Editing an antibody Fv against ribosomal protein uL18

The surface this antibody covers takes in the end of a helix, the loop that follows it, and a neighbouring loop and stretch of strand. It belongs to large ribosomal subunit protein uL18 from Acholeplasma laidlawii. Every structure and outcome described here is a computational prediction, and none has been measured.

Target sequence: MINKKSSNETRQKRHLRIRKHVIGTPDRPRLNVFRSNTAIYVQIINDETHNTLTSANTKELKVGANIEGAAALGKAVAEQALKLGITKVVFDRGGYLYHGRIKALADAARAAGLEF

Starting antibody: VH: EVQLQQSGPELEKPGASVKISCKASGYTFTSFAMNWVKQSNGKSLEWIGNILPLTGLISYNQKFKGRATLTVDKSSSTAYMQLKSLTSEDSAVYYCARTMRGYLALLYWGQGTTLTVSS VL: DIQMTQSPASLSASVGETVTITCRASKNINKQLAWYQQKQGKSPQLLVYNADNLAEGVPSRFSGSGSGTQFSLKINSLQPEDFGSYYCQHSSLDTSTFGGGTKLEIK

Predicted starting complex, target first:
């Protein structure tokens, strides 16, 4: 398999720059997004304790890694967060541009009750 | 300080229904799930379900689905648990309990409501 | 469905002793486990969350450990106020299961 280093390395550099300014706390943890070729992944992270509080992905939800699946994922992780008493997050788009699937995920999470 | 104040003891006949209340104070009611727990014979603990006051989303233990109904009244910061078609096996102490932030552990508990079902 | 097997069901010990209570999950639950103390006639009180985090105000003689399927609650140097019942609990976002409990009695 050819190494996809140039595209993923560019995304990782963007993500490192975002991380300098996006820090999750216990009261407002970080909602992080990562995208593979076949799935979208999200985590809610307390950066002070380095704990993942909850996570979800499109494969577990049995939805596609498309706009509709991203919206389903955003709703699901928001409902999971609310069950944990987490109503406020800092959104970390993972070095991805804020459009398409990433925007659909974020919009669905807000519609489900997360504030960011 | 967080407080969960439950309604008083109930005495019912088989086949009846009962509705137990849990009034919350000392925190933003809509920010946390409310859980209900049954304790039988002073020993066995069973989770009944939870409800998100903000959205109305409910999860039930399958054992109680169809018999238990969880509701909230946001204006009074009160959660309710209703049981229908009571049997003697429903005789127990019922608790409401709220999670801690960031985890599903139950940090705050009501004082419990004793339900006695007898003929 | 996840089953929680708690042992022992009862335990007698003297003040000053160290005791250990265990819970076994039927599946890997990572660290999604809490411990509770219940004194007779009272509501349960949280001792440990996330397997090994002590709840606020809980004395340091209590400790939790474990991950996966095997979990323990250890009580060092038992005090008179530690006698009562203890429960483990697994919780996921849409279900929860308690262990059968352990009654800790004075010897």
């Amino acid at each position: 398999m050819i190494n996809k280093k140039s595209s993923n390395e560019t995304r990782q550099k963007r993500h490192l720059r975002i991380r300098k300014h996006v820090i999750g706390t216990p009261d407002r943890p970080r909602l992080n997004v990562f995208r593979s070729n076949t799935a979208i992944y999200v985590q809610i992270i307390n950066d002070e304790t380095h704990n993942t509080l909850t996570s979800a992905n499109t494969k577990e939800l049995k939805v596609g890694a498309n706009i509709e699946g991203a919206a389903a994922l955003g709703k699901a992780v928001a409902e999971q967060a609310l069950k944990l008493g987490i109503t406020k997050v800092v959104f970390d788009r993972g070095g991805y541009l804020y459009h398409g699937r990433i925007k659909a995920l974020a919009d669905a999470a807000r519609a489900a009750g997360l504030e960011f | 300080e967080v407080q969960l104040q439950q309604s008083g003891p109930e005495l019912e006949k088989p086949g009846a229904s009962v509705k137990i209340s849990c009034k919350a104070s000392g925190y933003t009611f809509t920010s946390f799930a409310m859980n209900w727990v049954k304790q039988s014979n002073g020993k066995s603990l069973e989770w009944i379900g939870n409800i998100l006051p903000l959205t109305g989303l409910i999860s039930y233990n399958q054992k109680f689905k169809g018999r238990a109904t969880l509701t909230v009244d946001k204006s009074s910061s009160t959660a309710y648990m209703q049981l229908k078609s009571l049997t003697s096996e429903d005789s127990a102490v019922y608790y409401c309990a709220r999670t801690m932030r960031g985890y599903l552990a139950l940090l705050y508990w009501g004082q419990g409501t004793t339900l006695t079902v007898s003929s | 469905d996840i089953q929680m097997t708690q042992s022992p069901a009862s335990l007698s010990a003297s003040v000053g002793e160290t005791v250990t209570i265990t819970c076994r999950a039927s599946k890997n639950i990572n660290k999604q486990l809490a411990w509770y103390q219940q004194k007779q006639g009272k509501s349960p009180q949280l001792l440990v969350y996330n397997a090994d985090n002590l709840a606020e105000g809980v004395p340091s003689r209590f400790s939790g450990s474990g991950s996966g399927t095997q979990f323990s609650l250890k009580i060092n140097s038992l005090q008179p106020e530690d006698f009562g019942s203890y429960y483990c609990q697994h919780s996921s976002l849409d279900t929860s299961t308690f262990g059968g409990g352990t009654k800790l009695e004075i010897k």

Antibody residues are marked HC for the heavy chain or LC for the light chain and numbered sequentially along each chain. Unmarked residues belong to the target. Each variant is compared with the parent sequence, meaning the best design up to that point.

Should I expect HC Phe32Leu, HC Ala33Leu and HC Leu57Gln together to boost binding? In CDR-H1, HC Phe32 rests against Gly85 and HC Ala33 only grazes Leu82 and Lys83. In CDR-H2, HC Leu57 lies against Glu79.

Yes, a boost is predicted, and this variant becomes the parent sequence. HC Leu32 stays on Gly85, while HC Leu33 and HC Gln57 both settle against Lys83. HC Leu54 loosens its contact with Leu82, and LC Leu93 loses a backbone hydrogen bond to Lys83. Closer packing around that lysine may explain the gain, but no single edit can take the credit.

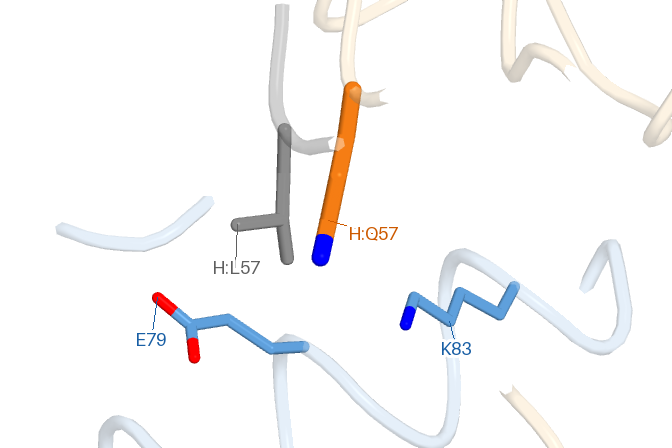
HC Leu57Gln is shown with Glu79 and Lys83, the old side chain in gray, the new one in orange and the target residues in blue. Each close-up shows one of several predicted models, with close polar atoms joined by dashes; some don't hold up in repeat predictions, and the text doesn't count them.

I need a binder at least as good as the parent sequence. Does the HC Leu104Lys variant clear that bar? HC Leu104, in CDR-H3, sits against Leu84 at the end of the target helix.

No, it is predicted to fall far short. The lysine still reaches Leu84, but the antibody shifts its pose. Replacing a leucine-to-leucine contact probably leaves a charged group in nonpolar surroundings, where shedding water is costly.

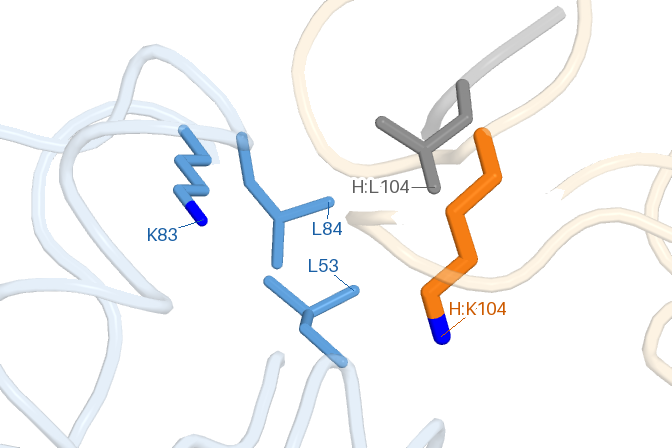
HC Leu104Lys is shown with Leu53, Lys83 and Leu84.

Would swapping the parent sequence for the HC Leu33Tyr variant improve our hit? HC Leu33 presses against Lys83.

No, the prediction is a large setback. The modelling finds no reliable placement for the antibody, so there are no new contacts to read. A rigid aromatic ring may be too bulky for a space that accepts leucine.

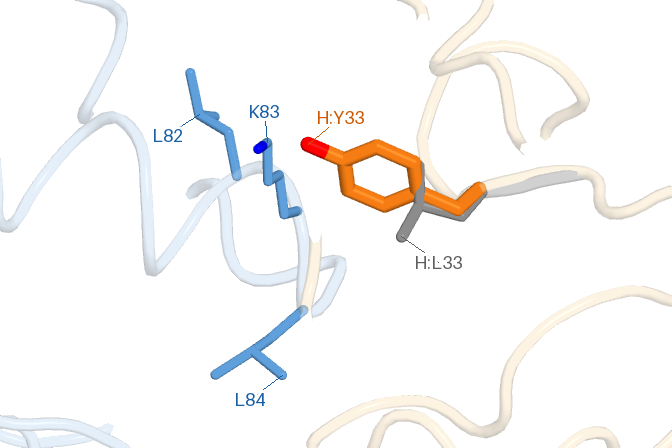
HC Leu33Tyr is shown with Leu82, Lys83 and Leu84, the variant laid onto the earlier design's pose.

Are HC Leu33Trp, HC Gln57Tyr and HC Gly102Tyr likely to strengthen binding as a set? HC Leu33 and HC Gln57 both touch Lys83, and HC Gly102 in CDR-H3 makes a backbone-to-backbone hydrogen bond with Leu84.

No, expect a steep decline, with no trustworthy model of the complex. The tryptophan is a natural suspect, since tyrosine alone is so disruptive at HC position 33, but the effects of these edits cannot be separated.

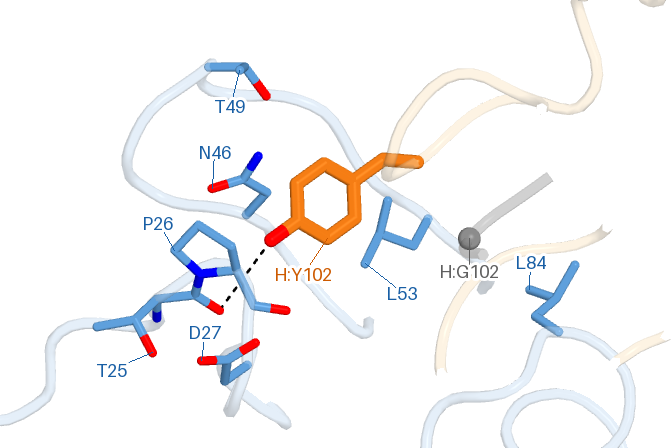
HC Gly102Tyr is shown with target residues including Pro26, Asp27, Leu53 and Leu84.

Does a variant with HC Ser31Asp, HC Leu33Trp and HC Leu104Met at least match the parent sequence? HC Ser31 in CDR-H1 brushes Leu82 and Gly85, HC Leu33 meets Lys83, and HC Leu104 meets Leu84.

No, it is computed to be far weaker, and its position on the target is again uncertain. Every variant with an aromatic ring at HC position 33 has now fared this way, which points to crowding there. The aspartate and methionine cannot be judged on their own.

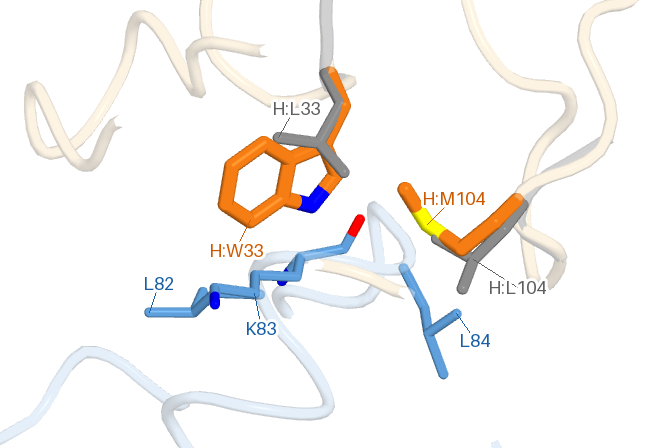
HC Leu33Trp and HC Leu104Met are shown with Leu82, Lys83 and Leu84, the variant laid onto the earlier design's pose.

Would moving to the HC Ser31Lys variant give us a better hit? The short serine makes only glancing contact with Leu82 and Gly85.

Yes, an improvement is predicted, and the edit is carried into the parent sequence. HC Lys31 reaches Thr87 in the loop after the helix. In CDR-H3, HC Arg101 also gains hydrogen bonds to the backbone of Pro26 and Asp27. The longer side chain seems to extend the interface and may help seat CDR-H3. No salt bridge appears for the lysine, so its reach may matter more than its charge.

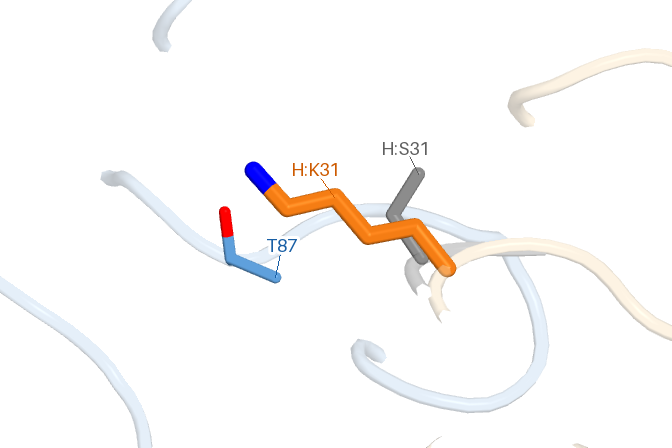
HC Ser31Lys is shown with Thr87.

Should I expect tighter binding from HC Leu52Tyr, HC Gly102Trp and HC Leu104Ile? HC Leu52 in CDR-H2 lies across Leu82 and Lys83, HC Gly102 bonds to the Leu84 backbone, and HC Leu104 touches the same residue.

No, expect essentially no change, so the parent sequence stays. HC Tyr52 keeps the leucine's contacts and adds a hydrogen bond to the Leu82 backbone, and HC Ile104 remains on Leu84. HC Trp102 preserves the backbone bond while spreading over Pro26, Asp27, Pro29, Asn46, Leu53 and Ile86.

New hydrogen bonds also join HC Gln57 to Lys83, HC Tyr103 to Asn46 and LC Asn50 to Asn51. However, HC Gln57 gives up its packing with Lys83, HC Lys31 leaves Thr87, and HC Arg101 loses its bond to Pro26. The gains and losses may cancel.

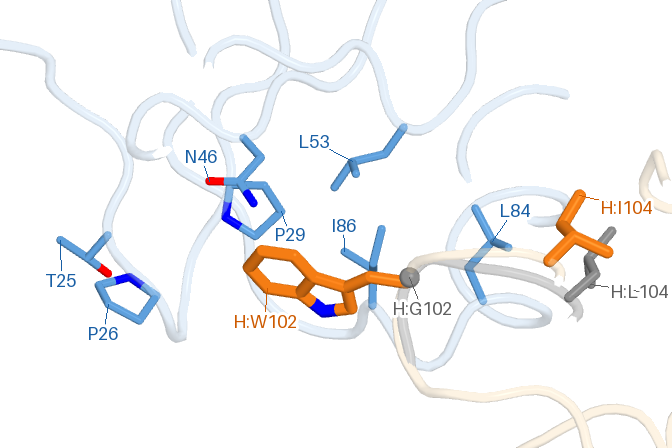
HC Gly102Trp and HC Leu104Ile are shown with target residues including Pro26, Pro29, Leu53, Leu84 and Ile86.

If the parent sequence sets the bar, does the HC Leu33Asp variant reach it? The leucine being replaced leans on Lys83.

No, it is predicted to miss by a wide margin. HC Asp33 forms a salt bridge with Lys83, but LC Leu93 loses its packing against that residue. The ion pair probably fails to repay the cost of burying a carboxylate and giving up nonpolar contact. Together with the aromatic variants, this suggests that the position suits a medium-sized aliphatic side chain.

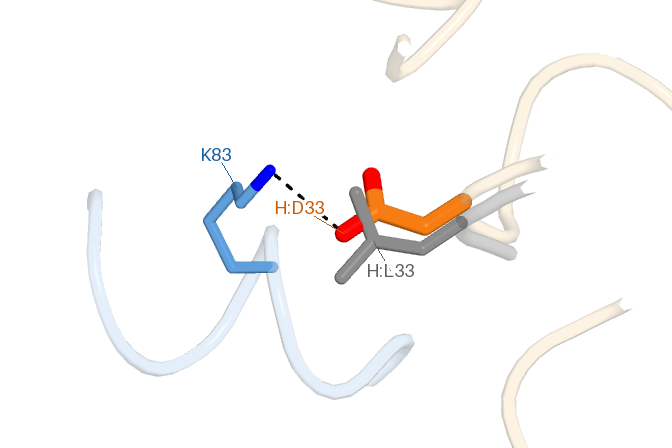
HC Leu33Asp is shown with Lys83.

Would trading the parent sequence for the HC Tyr103Trp variant improve our hit? HC Tyr103, in CDR-H3, rests on Leu53 in the target strand.

No, it is predicted to be a lateral change, and the tyrosine stays. Tryptophan keeps the Leu53 contact and extends to Asn51. Either ring appears to cover this patch adequately.

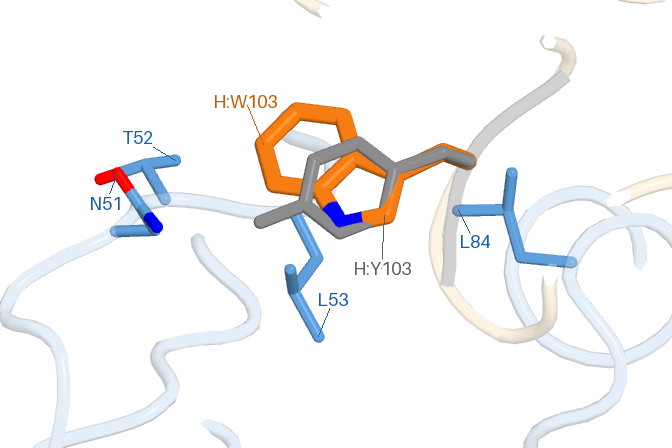
HC Tyr103Trp is shown with Asn51, Thr52, Leu53 and Leu84.

Is HC Arg101Glu likely to boost binding? The arginine hydrogen-bonds to the backbone of Pro26, Asp27 and Gly85, and also lies against Gly85.

No, expect a decline. The glutamate only skims Leu84 and Gly85, and HC Lys31 moves from Thr87 to Gly85. Arginine can donate hydrogen bonds to backbone carbonyls, whereas a carboxylate cannot and may also be repelled by Asp27.

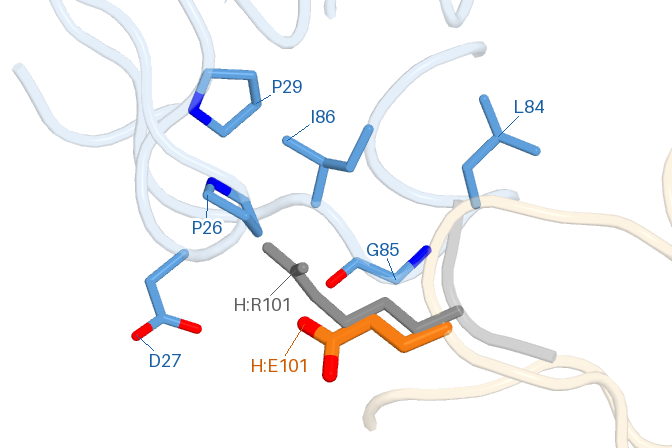
HC Arg101Glu is shown with target residues including Pro26, Asp27, Leu84 and Gly85.

I want nothing weaker than the parent sequence. Does the HC Arg101Met variant qualify? Here too the edit replaces the arginine bonded to Pro26, Asp27 and Gly85.

No, it falls short in the prediction. Methionine keeps the contact with Gly85 but makes none of the hydrogen bonds. Since a neutral side chain also loses ground, the missing guanidinium group is the likeliest explanation for both results at this position.

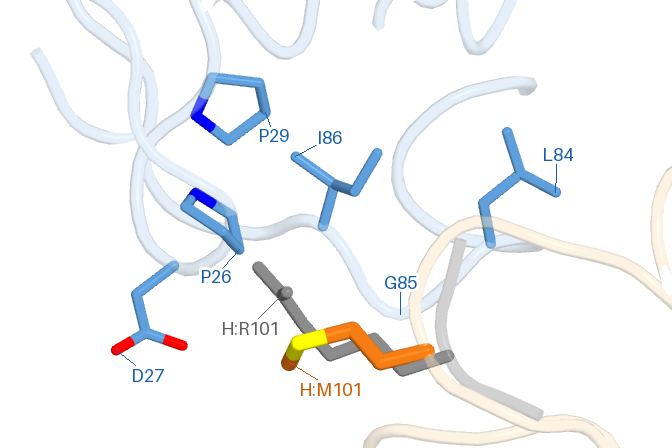
HC Arg101Met is shown with target residues including Pro26, Asp27, Leu84 and Gly85.

Would a switch to HC Leu52Val, HC Leu54Val and HC Gly102Arg improve our hit? HC Leu52 covers Leu82 and Lys83, HC Leu54 in CDR-H2 just reaches Leu82, and HC Gly102 holds the Leu84 backbone.

No, a major setback is predicted, and no dependable arrangement of the complex emerges. The shorter valines may pull away from the helix, or the arginine may sit poorly on a largely nonpolar patch. This variant cannot distinguish those possibilities.

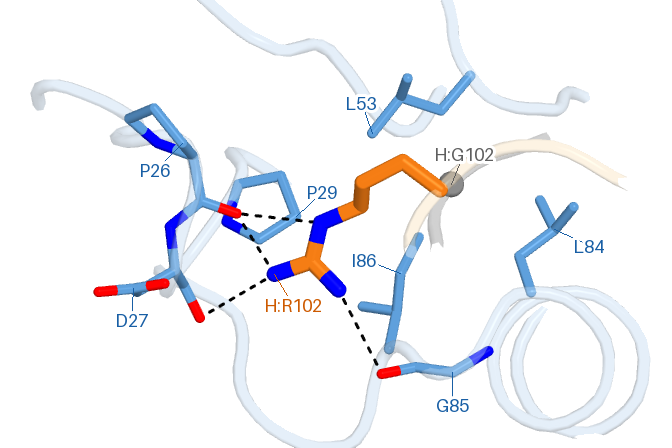
HC Gly102Arg is shown with target residues including Pro26, Asp27, Leu53 and Leu84.

Should I expect HC Gly102Phe alone to raise affinity? The glycine has no side chain and contacts the target through its backbone bond with Leu84.

No, expect about the same affinity, and the glycine is retained. Phenylalanine keeps that bond and nestles against Pro26, Pro29, Leu53 and Ile86. As with tryptophan, there is evidently room for a ring, but the contacts do not explain why filling it brings no gain.

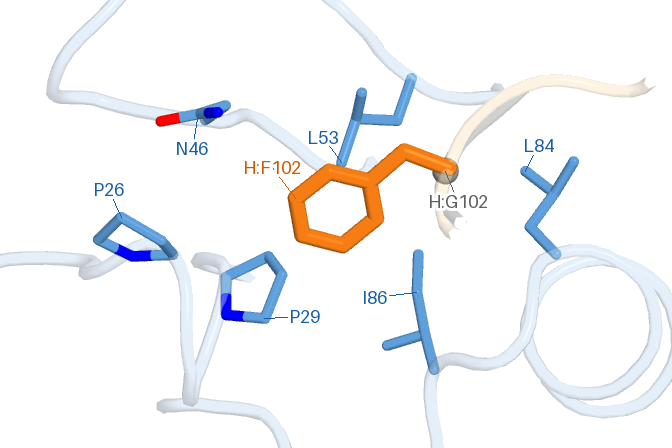
HC Gly102Phe is shown with target residues including Pro26, Pro29, Leu53, Leu84 and Ile86.

Does the LC Leu93Phe variant bind at least as well as the parent sequence? LC Leu93, in CDR-L3, lies along Gln80, Lys83 and Leu84 on the helix.

Yes, it is predicted to surpass the parent sequence and so replaces it. Phenylalanine touches the same residues, while HC Gln57 slips off Lys83. The broad ring may cover this helix face more fully, although the contacts alone do not show why it does better.

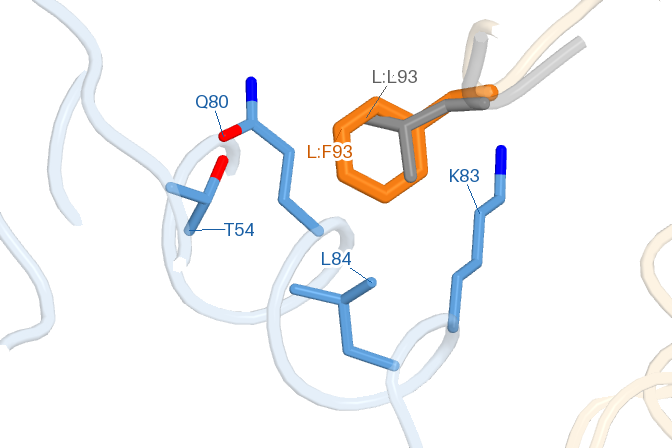
LC Leu93Phe is shown with Thr54, Gln80, Lys83 and Leu84.

This variant is the best overall, carrying HC Ser31Lys, HC Phe32Leu, HC Ala33Leu, HC Leu57Gln and LC Leu93Phe. It is predicted to bind far better than the starting antibody, and its interface is modelled with confidence.

Final antibody: VH: EVQLQQSGPELEKPGASVKISCKASGYTFTKLLMNWVKQSNGKSLEWIGNILPLTGQISYNQKFKGRATLTVDKSSSTAYMQLKSLTSEDSAVYYCARTMRGYLALLYWGQGTTLTVSS VL: DIQMTQSPASLSASVGETVTITCRASKNINKQLAWYQQKQGKSPQLLVYNADNLAEGVPSRFSGSGSGTQFSLKINSLQPEDFGSYYCQHSSFDTSTFGGGTKLEIK

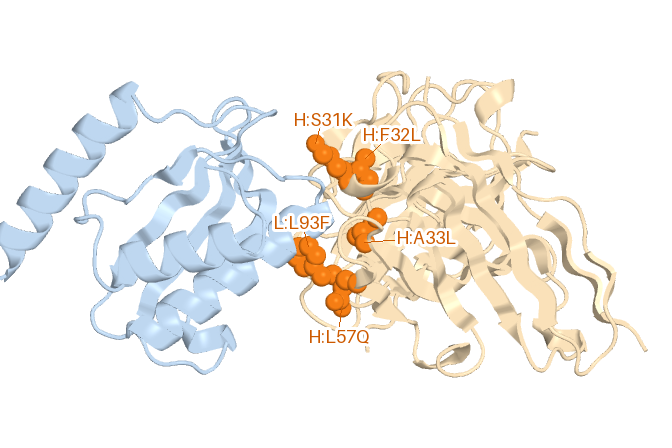
The whole final complex is shown with the target in pale blue, the binder in pale orange and the side chains that differ from the start as orange spheres.

What does this target want from a binder? The predictions favor nonpolar cover for the helix from Gln80 to Leu84, supplied by leucines at HC positions 33, 52 and 104 and phenylalanine at LC position 93. On the loops, they favor HC Arg101 for bonding to the backbone of Pro26, Asp27 and Gly85, and HC Lys31 for reaching Thr87. HC Gly102 suffices for the backbone bond to Leu84, and HC position 103 accepts tryptophan or tyrosine, the latter hydrogen-bonding to Asn51 in the final design.

The predictions argue against aromatic rings or aspartate at HC position 33, lysine at HC position 104, and giving up HC Arg101. Neither a new salt bridge to Lys83 nor extra aromatic contact from CDR-H3 is enough in itself to improve predicted binding.